Designing a nanobody against an SIS domain-containing protein

Our target is an SIS domain-containing protein from Pseudomonadota: MTRSRTPLEAAAGKLIAAIQKEWGIEAGEPGSAESEKVMHAAHGLLQAAAKSGSIAGVIGSGSVSTFLGEQWVQAHPRVLPYIAALEDA

Our starting nanobody, numbered sequentially along the chain, is: QVQLQESGGGLVQAGGSLRLSCAASGRISDNYPIGWFRQAPGKEREFVTAINLYGDIPNYADSVKGRFTISRDNAKNTAYLQMNSLKPEDTAVYYCAGIDEFFSRSSEWWDYWGQGTQVTVSS

The two are predicted to dock like this:
Amino acid sequence: MTRSRTPLEAAAGKLIAAIQKEWGIEAGEPGSAESEKVMHAAHGLLQAAAKSGSIAGVIGSGSVSTFLGEQWVQAHPRVLPYIAALEDA
Amino acid sequence: QVQLQESGGGLVQAGGSLRLSCAASGRISDNYPIGWFRQAPGKEREFVTAINLYGDIPNYADSVKGRFTISRDNAKNTAYLQMNSLKPEDTAVYYCAGIDEFFSRSSEWWDYWGQGTQVTVSS
């Protein structure tokens, strides 16, 4: 039985999808291992949203960008709108 | 709605091969990961493999790497699971699953499920 996703869960899922798209573009390139690692970290945000209704337990007082890795995020600007959407949810 | 139908299960001797198919029908988004989970009696449903439309990158559980291969034929909306070097430990009901947009190894996020097809590997 499929349950409805909350707005926070949906935003986390869209962020995961955006990261997976970056990872797919990089297939076979040196940077793809780091993008895969970031994708797994983003699943932690979804898990927190599902378990507690908040990502605060995972990112604390910091930002989603800091949690995923500032260097990686700066190198992948296409994910920025999805980070912003998640933080506004 | 998306509907999924598995086929290709059966009884096979250890070391043998089977190919499972999963036909998808209904509305399918541009990014629509398709994957396989399995459930042995008395155990929780576990991730086996999935393929993401972005870059077509397969993802495999460690227990099946090198033995199982996922592929898809987008013209037929069908995913395939080629299972080689089968072991008795692979005995389970195999479920095809679909998820809108993103890939996850956790079954709770997969939106669409087939009815399952039994795979039995005899020693």

The structures and binding effects we discuss may be plausible, but all are computed rather than measured.

1. We begin with Ile57Asp, in CDR2, where the isoleucine rests against the target's Gly24 and Ala27. The calculation disfavors this design, so the starting sequence remains our template, the best design so far. The variant cannot be placed reliably; a carboxylate probably suits that small nonpolar patch poorly.

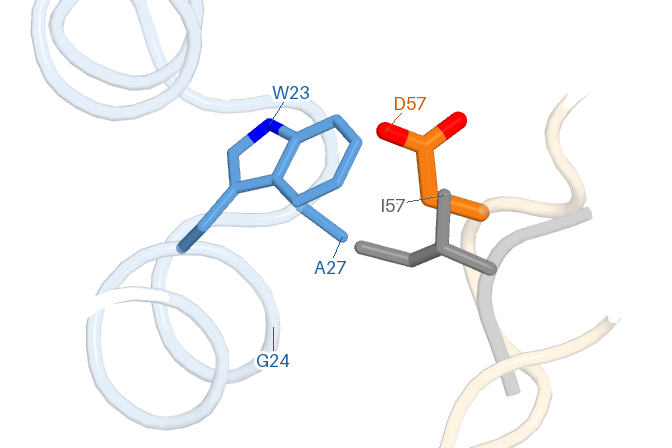
Ile57Asp laid onto the earlier pose, with the old side chain gray, the new one orange, and target Trp23, Gly24 and Ala27 blue. Each close-up shows one of several predicted models, with close polar atoms joined by dashes; the text counts only contacts that most of the models share.

2. Next comes Pro33Gln, at a CDR1 proline with no steady target contact. The modelled interface improves, and this becomes the template. Gln33 hydrogen-bonds to the target's Gln20, something proline's side chain cannot do. That bond plausibly helps, although the pose also shifts and rearranges contacts around binder Phe102 and Phe103.

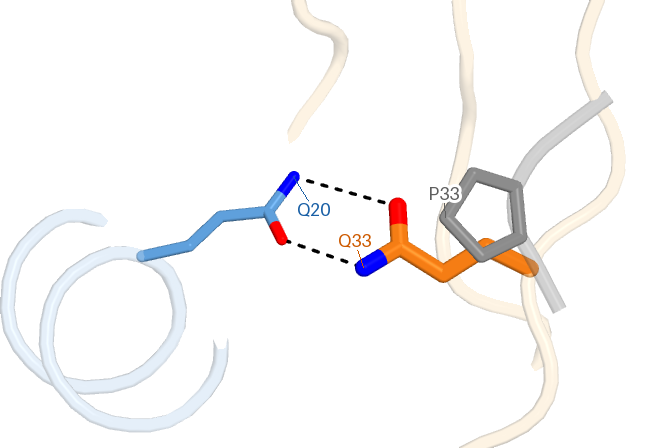
Pro33Gln beside target Gln20.

3. Now take Asn59Ser, Phe103Ser and Arg105Ile together. Asn59 touches target Trp23. Phe103, in CDR3, lies against target Ile16, Ala17, Gln20, Met39 and His43, with a backbone hydrogen bond to Gly13. Arg105 touches target His40 and makes a backbone hydrogen bond to His43. We expect a weaker binder. No dependable pose emerges; losing the large phenyl ring is a likely cause, but the edits cannot be separated here.

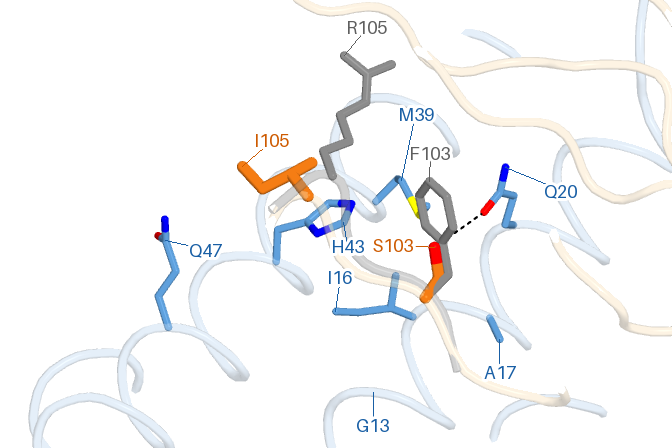
Phe103Ser and Arg105Ile, with target residues including Ile16, Gln20, Met39 and His43.

4. Glu108Ser changes a CDR3 glutamate that lies against the target's Arg3 and forms a salt bridge with it. This design is strongly disfavored by the calculation. Its placement is uncertain, but serine presumably lacks both the charge and the reach to hold that arginine.

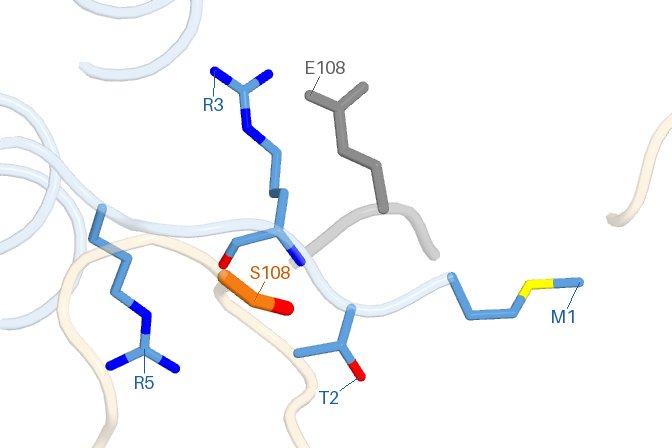
Glu108Ser laid onto the earlier pose, near target Thr2, Arg3 and Arg5.

5. Consider Gly55Pro, Ile99Ala and Ser106Asp. Ile99 just grazes target Arg5, and the other two have no lasting contact. The calculation favors the combination, and all three edits enter the template. Only Pro55 touches the target steadily, at Trp23 and Gly24. The pose shifts: binder Glu101 gains a salt bridge to target Arg5, binder Phe102 regains target Ile16 and Ala17, and some other contacts go. Proline may add nonpolar surface and stiffen CDR2, though its contribution is not isolated.

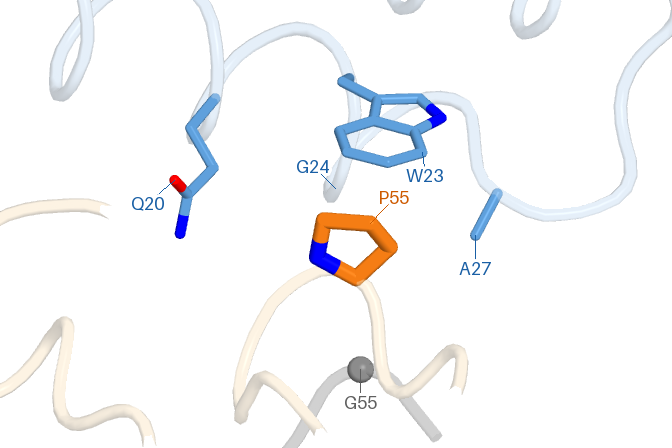
Gly55Pro near target Trp23, Gly24 and Ala27, with the old binder laid onto the new pose.

6. What about Phe102Met? This CDR3 ring sits on the target's helical residues Gly13, Ile16, Ala17 and Leu46. The modelled interface deteriorates sharply. In a shifted pose, methionine touches target Arg5, Gly13 and Leu46 but misses Ile16 and Ala17, and binder Glu101 loses its bridge to Arg5. A flexible chain seems to fill this hydrophobic patch less well than a flat ring.

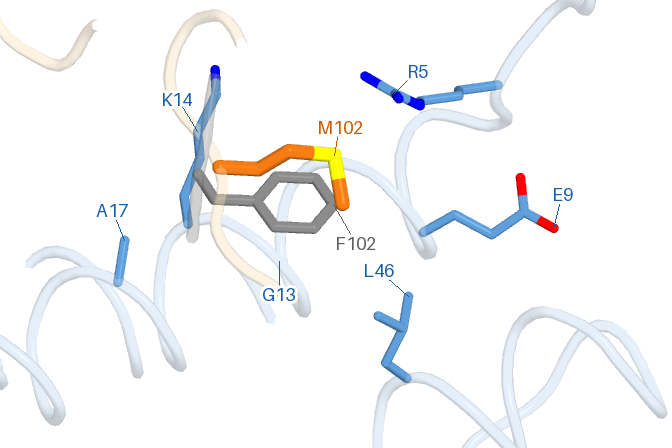
Phe102Met near target Arg5, Gly13, Ala17 and Leu46, with the old binder laid onto the new pose.

7. Phe102Gly edits the same ring, over target Gly13, Ile16, Ala17 and Leu46. The result is expected to be a much weaker binder. No trustworthy pose is found, and with no side chain here, the patch is probably left uncovered.

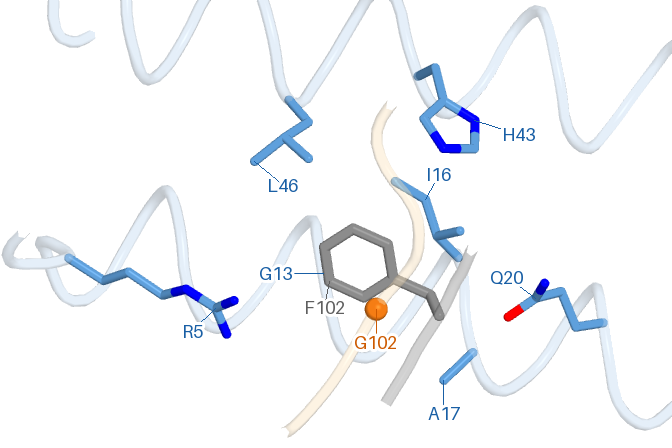
Phe102Gly with target residues including Gly13, Ile16, Ala17 and Leu46.

8. In CDR2, Asn52Leu replaces an asparagine that only brushes target Gln20. The modelled interface improves greatly, and we carry the edit into the template. Leu52 settles against target Trp23, while binder Tyr54 gains packing with target Gln20, and binder Phe103 with target Met39. The likely reason is that an underused polar group gives way to a hydrophobic partner for the indole ring.

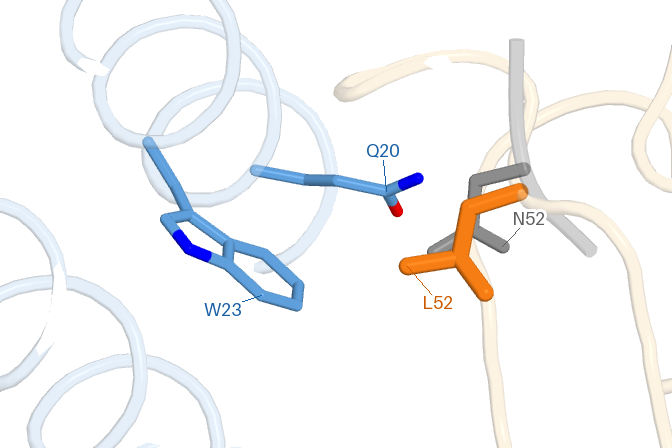
Asn52Leu beside target Gln20 and Trp23.

9. Now for Tyr54Ile. The tyrosine leans on target Gln20 and Lys21 and makes a backbone hydrogen bond to Gln20. This one is expected to be a weaker binder. Isoleucine keeps the bond but loses the packing; perhaps a short, beta-branched side chain fits this polar surface poorly.

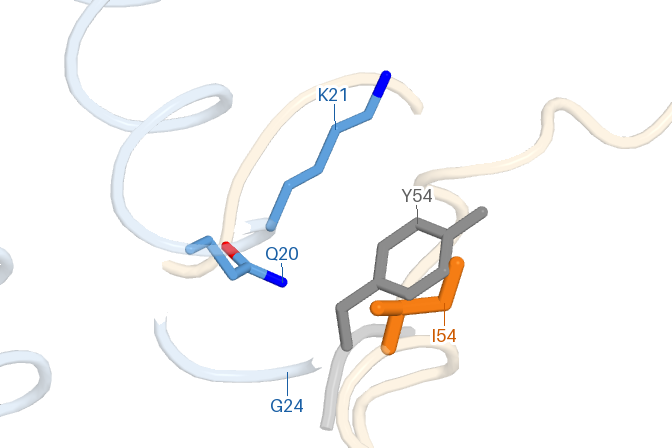
Tyr54Ile with target Gln20, Lys21 and Gly24.

10. This design combines Leu53Val, Tyr54Arg and Ile57Gln. Leu53 skims target Gln20, Ile57 skims target Trp23, and Tyr54 has the contacts we just saw. The calculation has no clear preference, so the template stays. Val53 has no steady contact, Gln57 still skims Trp23, and Arg54 keeps only the backbone bond. Losing tyrosine's packing is therefore not always costly: long, polar arginine may be better tolerated than isoleucine, or the other edits may compensate.

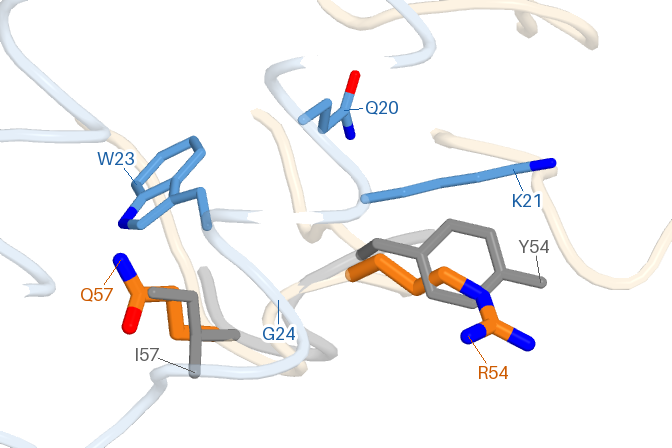
Tyr54Arg and Ile57Gln with target Gln20, Lys21, Trp23 and Gly24.

11. With Phe103Asn, we change a residue that now touches target Met39 and makes backbone hydrogen bonds to Gln20 and His43. The calculation heavily disfavors it. We get no reliable pose. Asparagine could make the same backbone bonds, which suggests that the ring itself matters, by covering the methionine or shaping the loop.

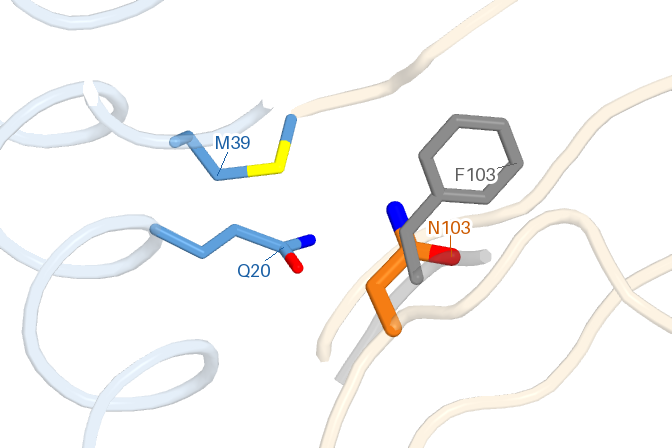
Phe103Asn with target Gln20 and Met39.

12. Trp109Tyr exchanges one aromatic residue for another in CDR3. Tryptophan spans target Arg5, Glu9, Leu46 and Ala50, with a backbone hydrogen bond to Arg5. A far weaker binder is expected. The variant has no well-defined placement, and the smaller ring probably cannot cover the same surface.

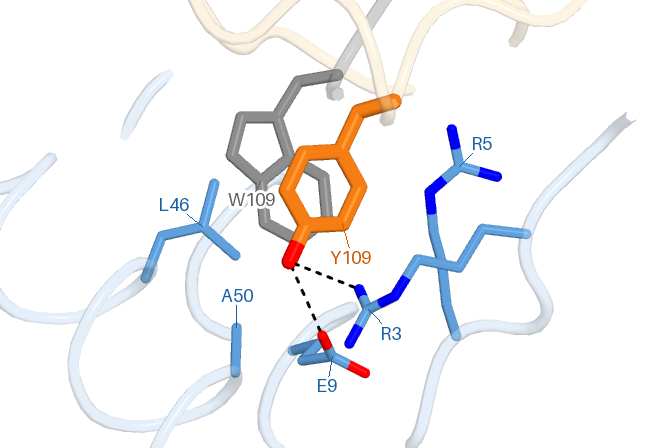
Trp109Tyr with target Arg3, Arg5, Glu9, Leu46 and Ala50.

13. Asn31Glu adds a charge in CDR1, where asparagine has no consistent target partner. The modelled interface is essentially unchanged, and we keep the template. Glutamate finds no partner either, which probably explains the indifference.

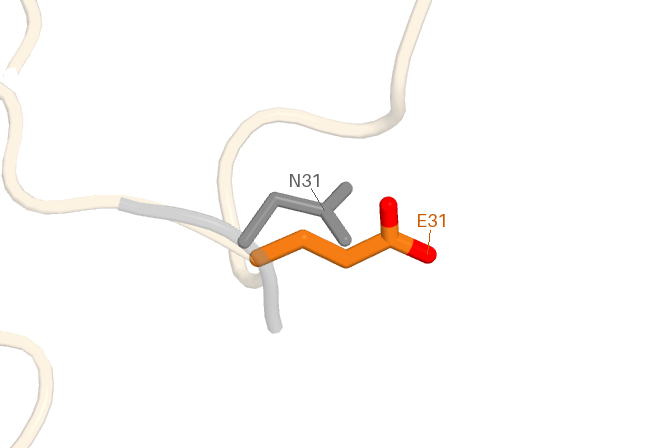
Asn31Glu, with no target residue close enough to draw.

14. Here we have Leu53Phe, Tyr54Arg and Phe102Tyr. Leu53 grazes target Gln20, Tyr54 engages target Gln20 and Lys21, and Phe102 covers its hydrophobic patch. The modelled interface deteriorates badly. Tyr102 keeps that packing and hydrogen-bonds to target Arg5, but Phe53 and Arg54 make no steady contact. Binder Pro55 also loses target Trp23, and binder Glu101 its bridge to Arg5. The new hydroxyl may disturb that bridge, or the CDR2 edits may be responsible.

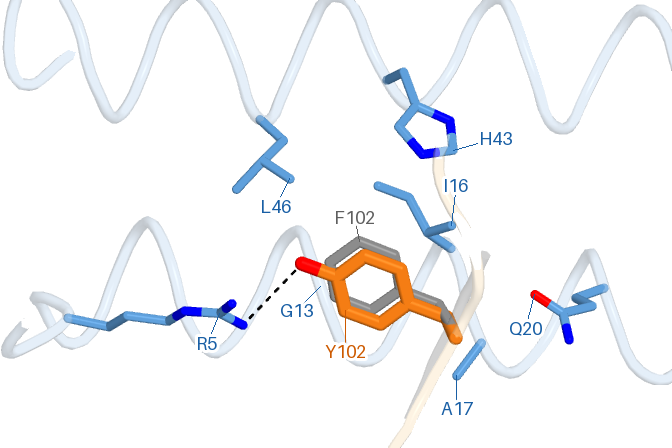
Phe102Tyr with target residues including Arg5, Gly13, Ile16, Ala17 and Leu46.

15. Take Asn59Tyr, Phe102Leu and Glu108Tyr. In this template Asn59 has no steady contact, Phe102 covers its usual patch, and Glu108 pairs with target Arg3. The design is disfavored by the calculation, and by a wide margin. Tyr59 touches target Trp23 and His40 and hydrogen-bonds to Glu36 and His40. Tyr108 contacts and hydrogen-bonds to target Arg3, without the charge pairing. Leu102 reaches only target Gly13 and Ile16, and binder Glu101 loses its bridge to target Arg5. The losses in CDR3 plausibly outweigh the added contacts.

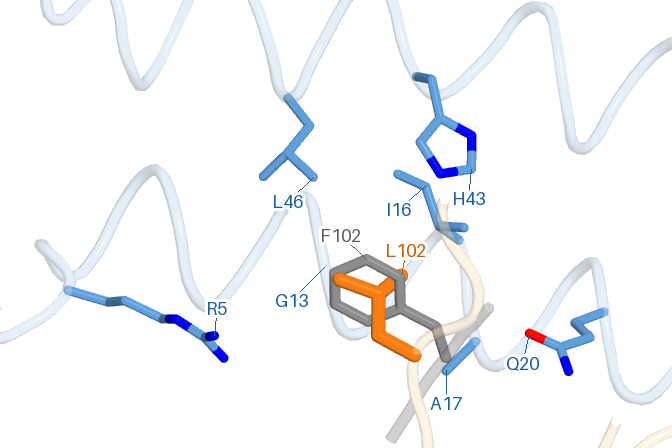
Phe102Leu with target residues including Gly13, Ile16, Ala17 and Leu46.

16. Now consider Pro55Ile, Ser104Tyr and Glu108Asn. Pro55 rests on target Trp23, Gly24 and Ala27, Ser104 brushes target His43, and Glu108 bridges to target Arg3. We expect a much weaker binder. Tyr104 lies against target His43 and hydrogen-bonds to Gln47, but Ile55 keeps only Gly24 and Asn108 has no steady partner. Despite some new packing elsewhere, binder Gln33 and Tyr54 lose their bonds to target Gln20, and binder Leu52 leaves target Trp23. Both the lost charge and a disturbed CDR2 may contribute.

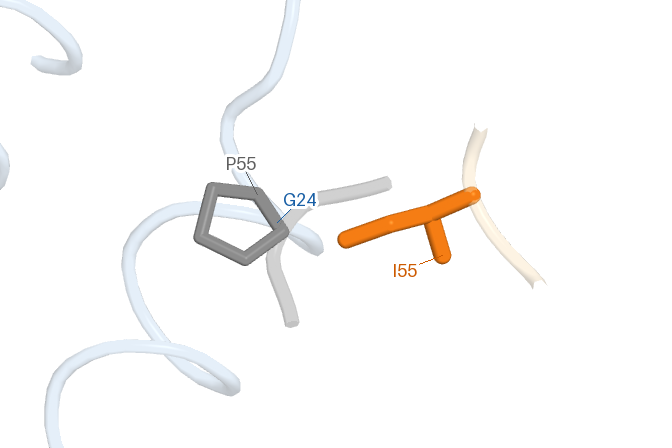
Pro55Ile beside target Gly24, with the old binder laid onto the new pose.

The best overall is design 8, carrying Pro33Gln, Asn52Leu, Gly55Pro, Ile99Ala and Ser106Asp. Its interface is predicted with confidence, and it is expected to be a much stronger binder than our starting nanobody.

Its sequence is: QVQLQESGGGLVQAGGSLRLSCAASGRISDNYQIGWFRQAPGKEREFVTAILLYPDIPNYADSVKGRFTISRDNAKNTAYLQMNSLKPEDTAVYYCAGADEFFSRDSEWWDYWGQGTQVTVSS

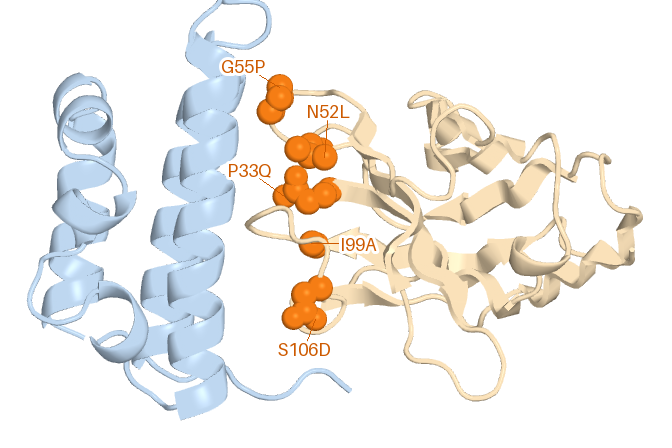
The whole final complex, with the target pale blue, the binder pale orange and the changed side chains as orange spheres.

So what does this target want? In CDR3, the predictions favor large aromatic side chains: Phe102 over target Gly13, Ile16, Ala17 and Leu46, Phe103 by target Met39, and Trp109 across target Arg5, Glu9, Leu46 and Ala50. Around them, acidic residues meet basic ones: binder Glu108 pairs with target Arg3, Glu101 with target Arg5 and Lys14, and Asp111 with target Arg5, though only Glu108 is tested by editing.

In the other loops, the predictions favor a hydrogen-bonding Gln33 facing target Gln20 and a hydrophobic Leu52 on target Trp23. Binder Tyr54 and Pro55 extend that surface, although proline's support comes from combined edits.

The calculations argue against smaller or more flexible replacements for the CDR3 aromatics at 102, 103 and 109, against removing the charge at 108, and against isoleucine at 54 or aspartate at 57 in the binder. In these models, extra contacts elsewhere do not make up for giving away the anchors.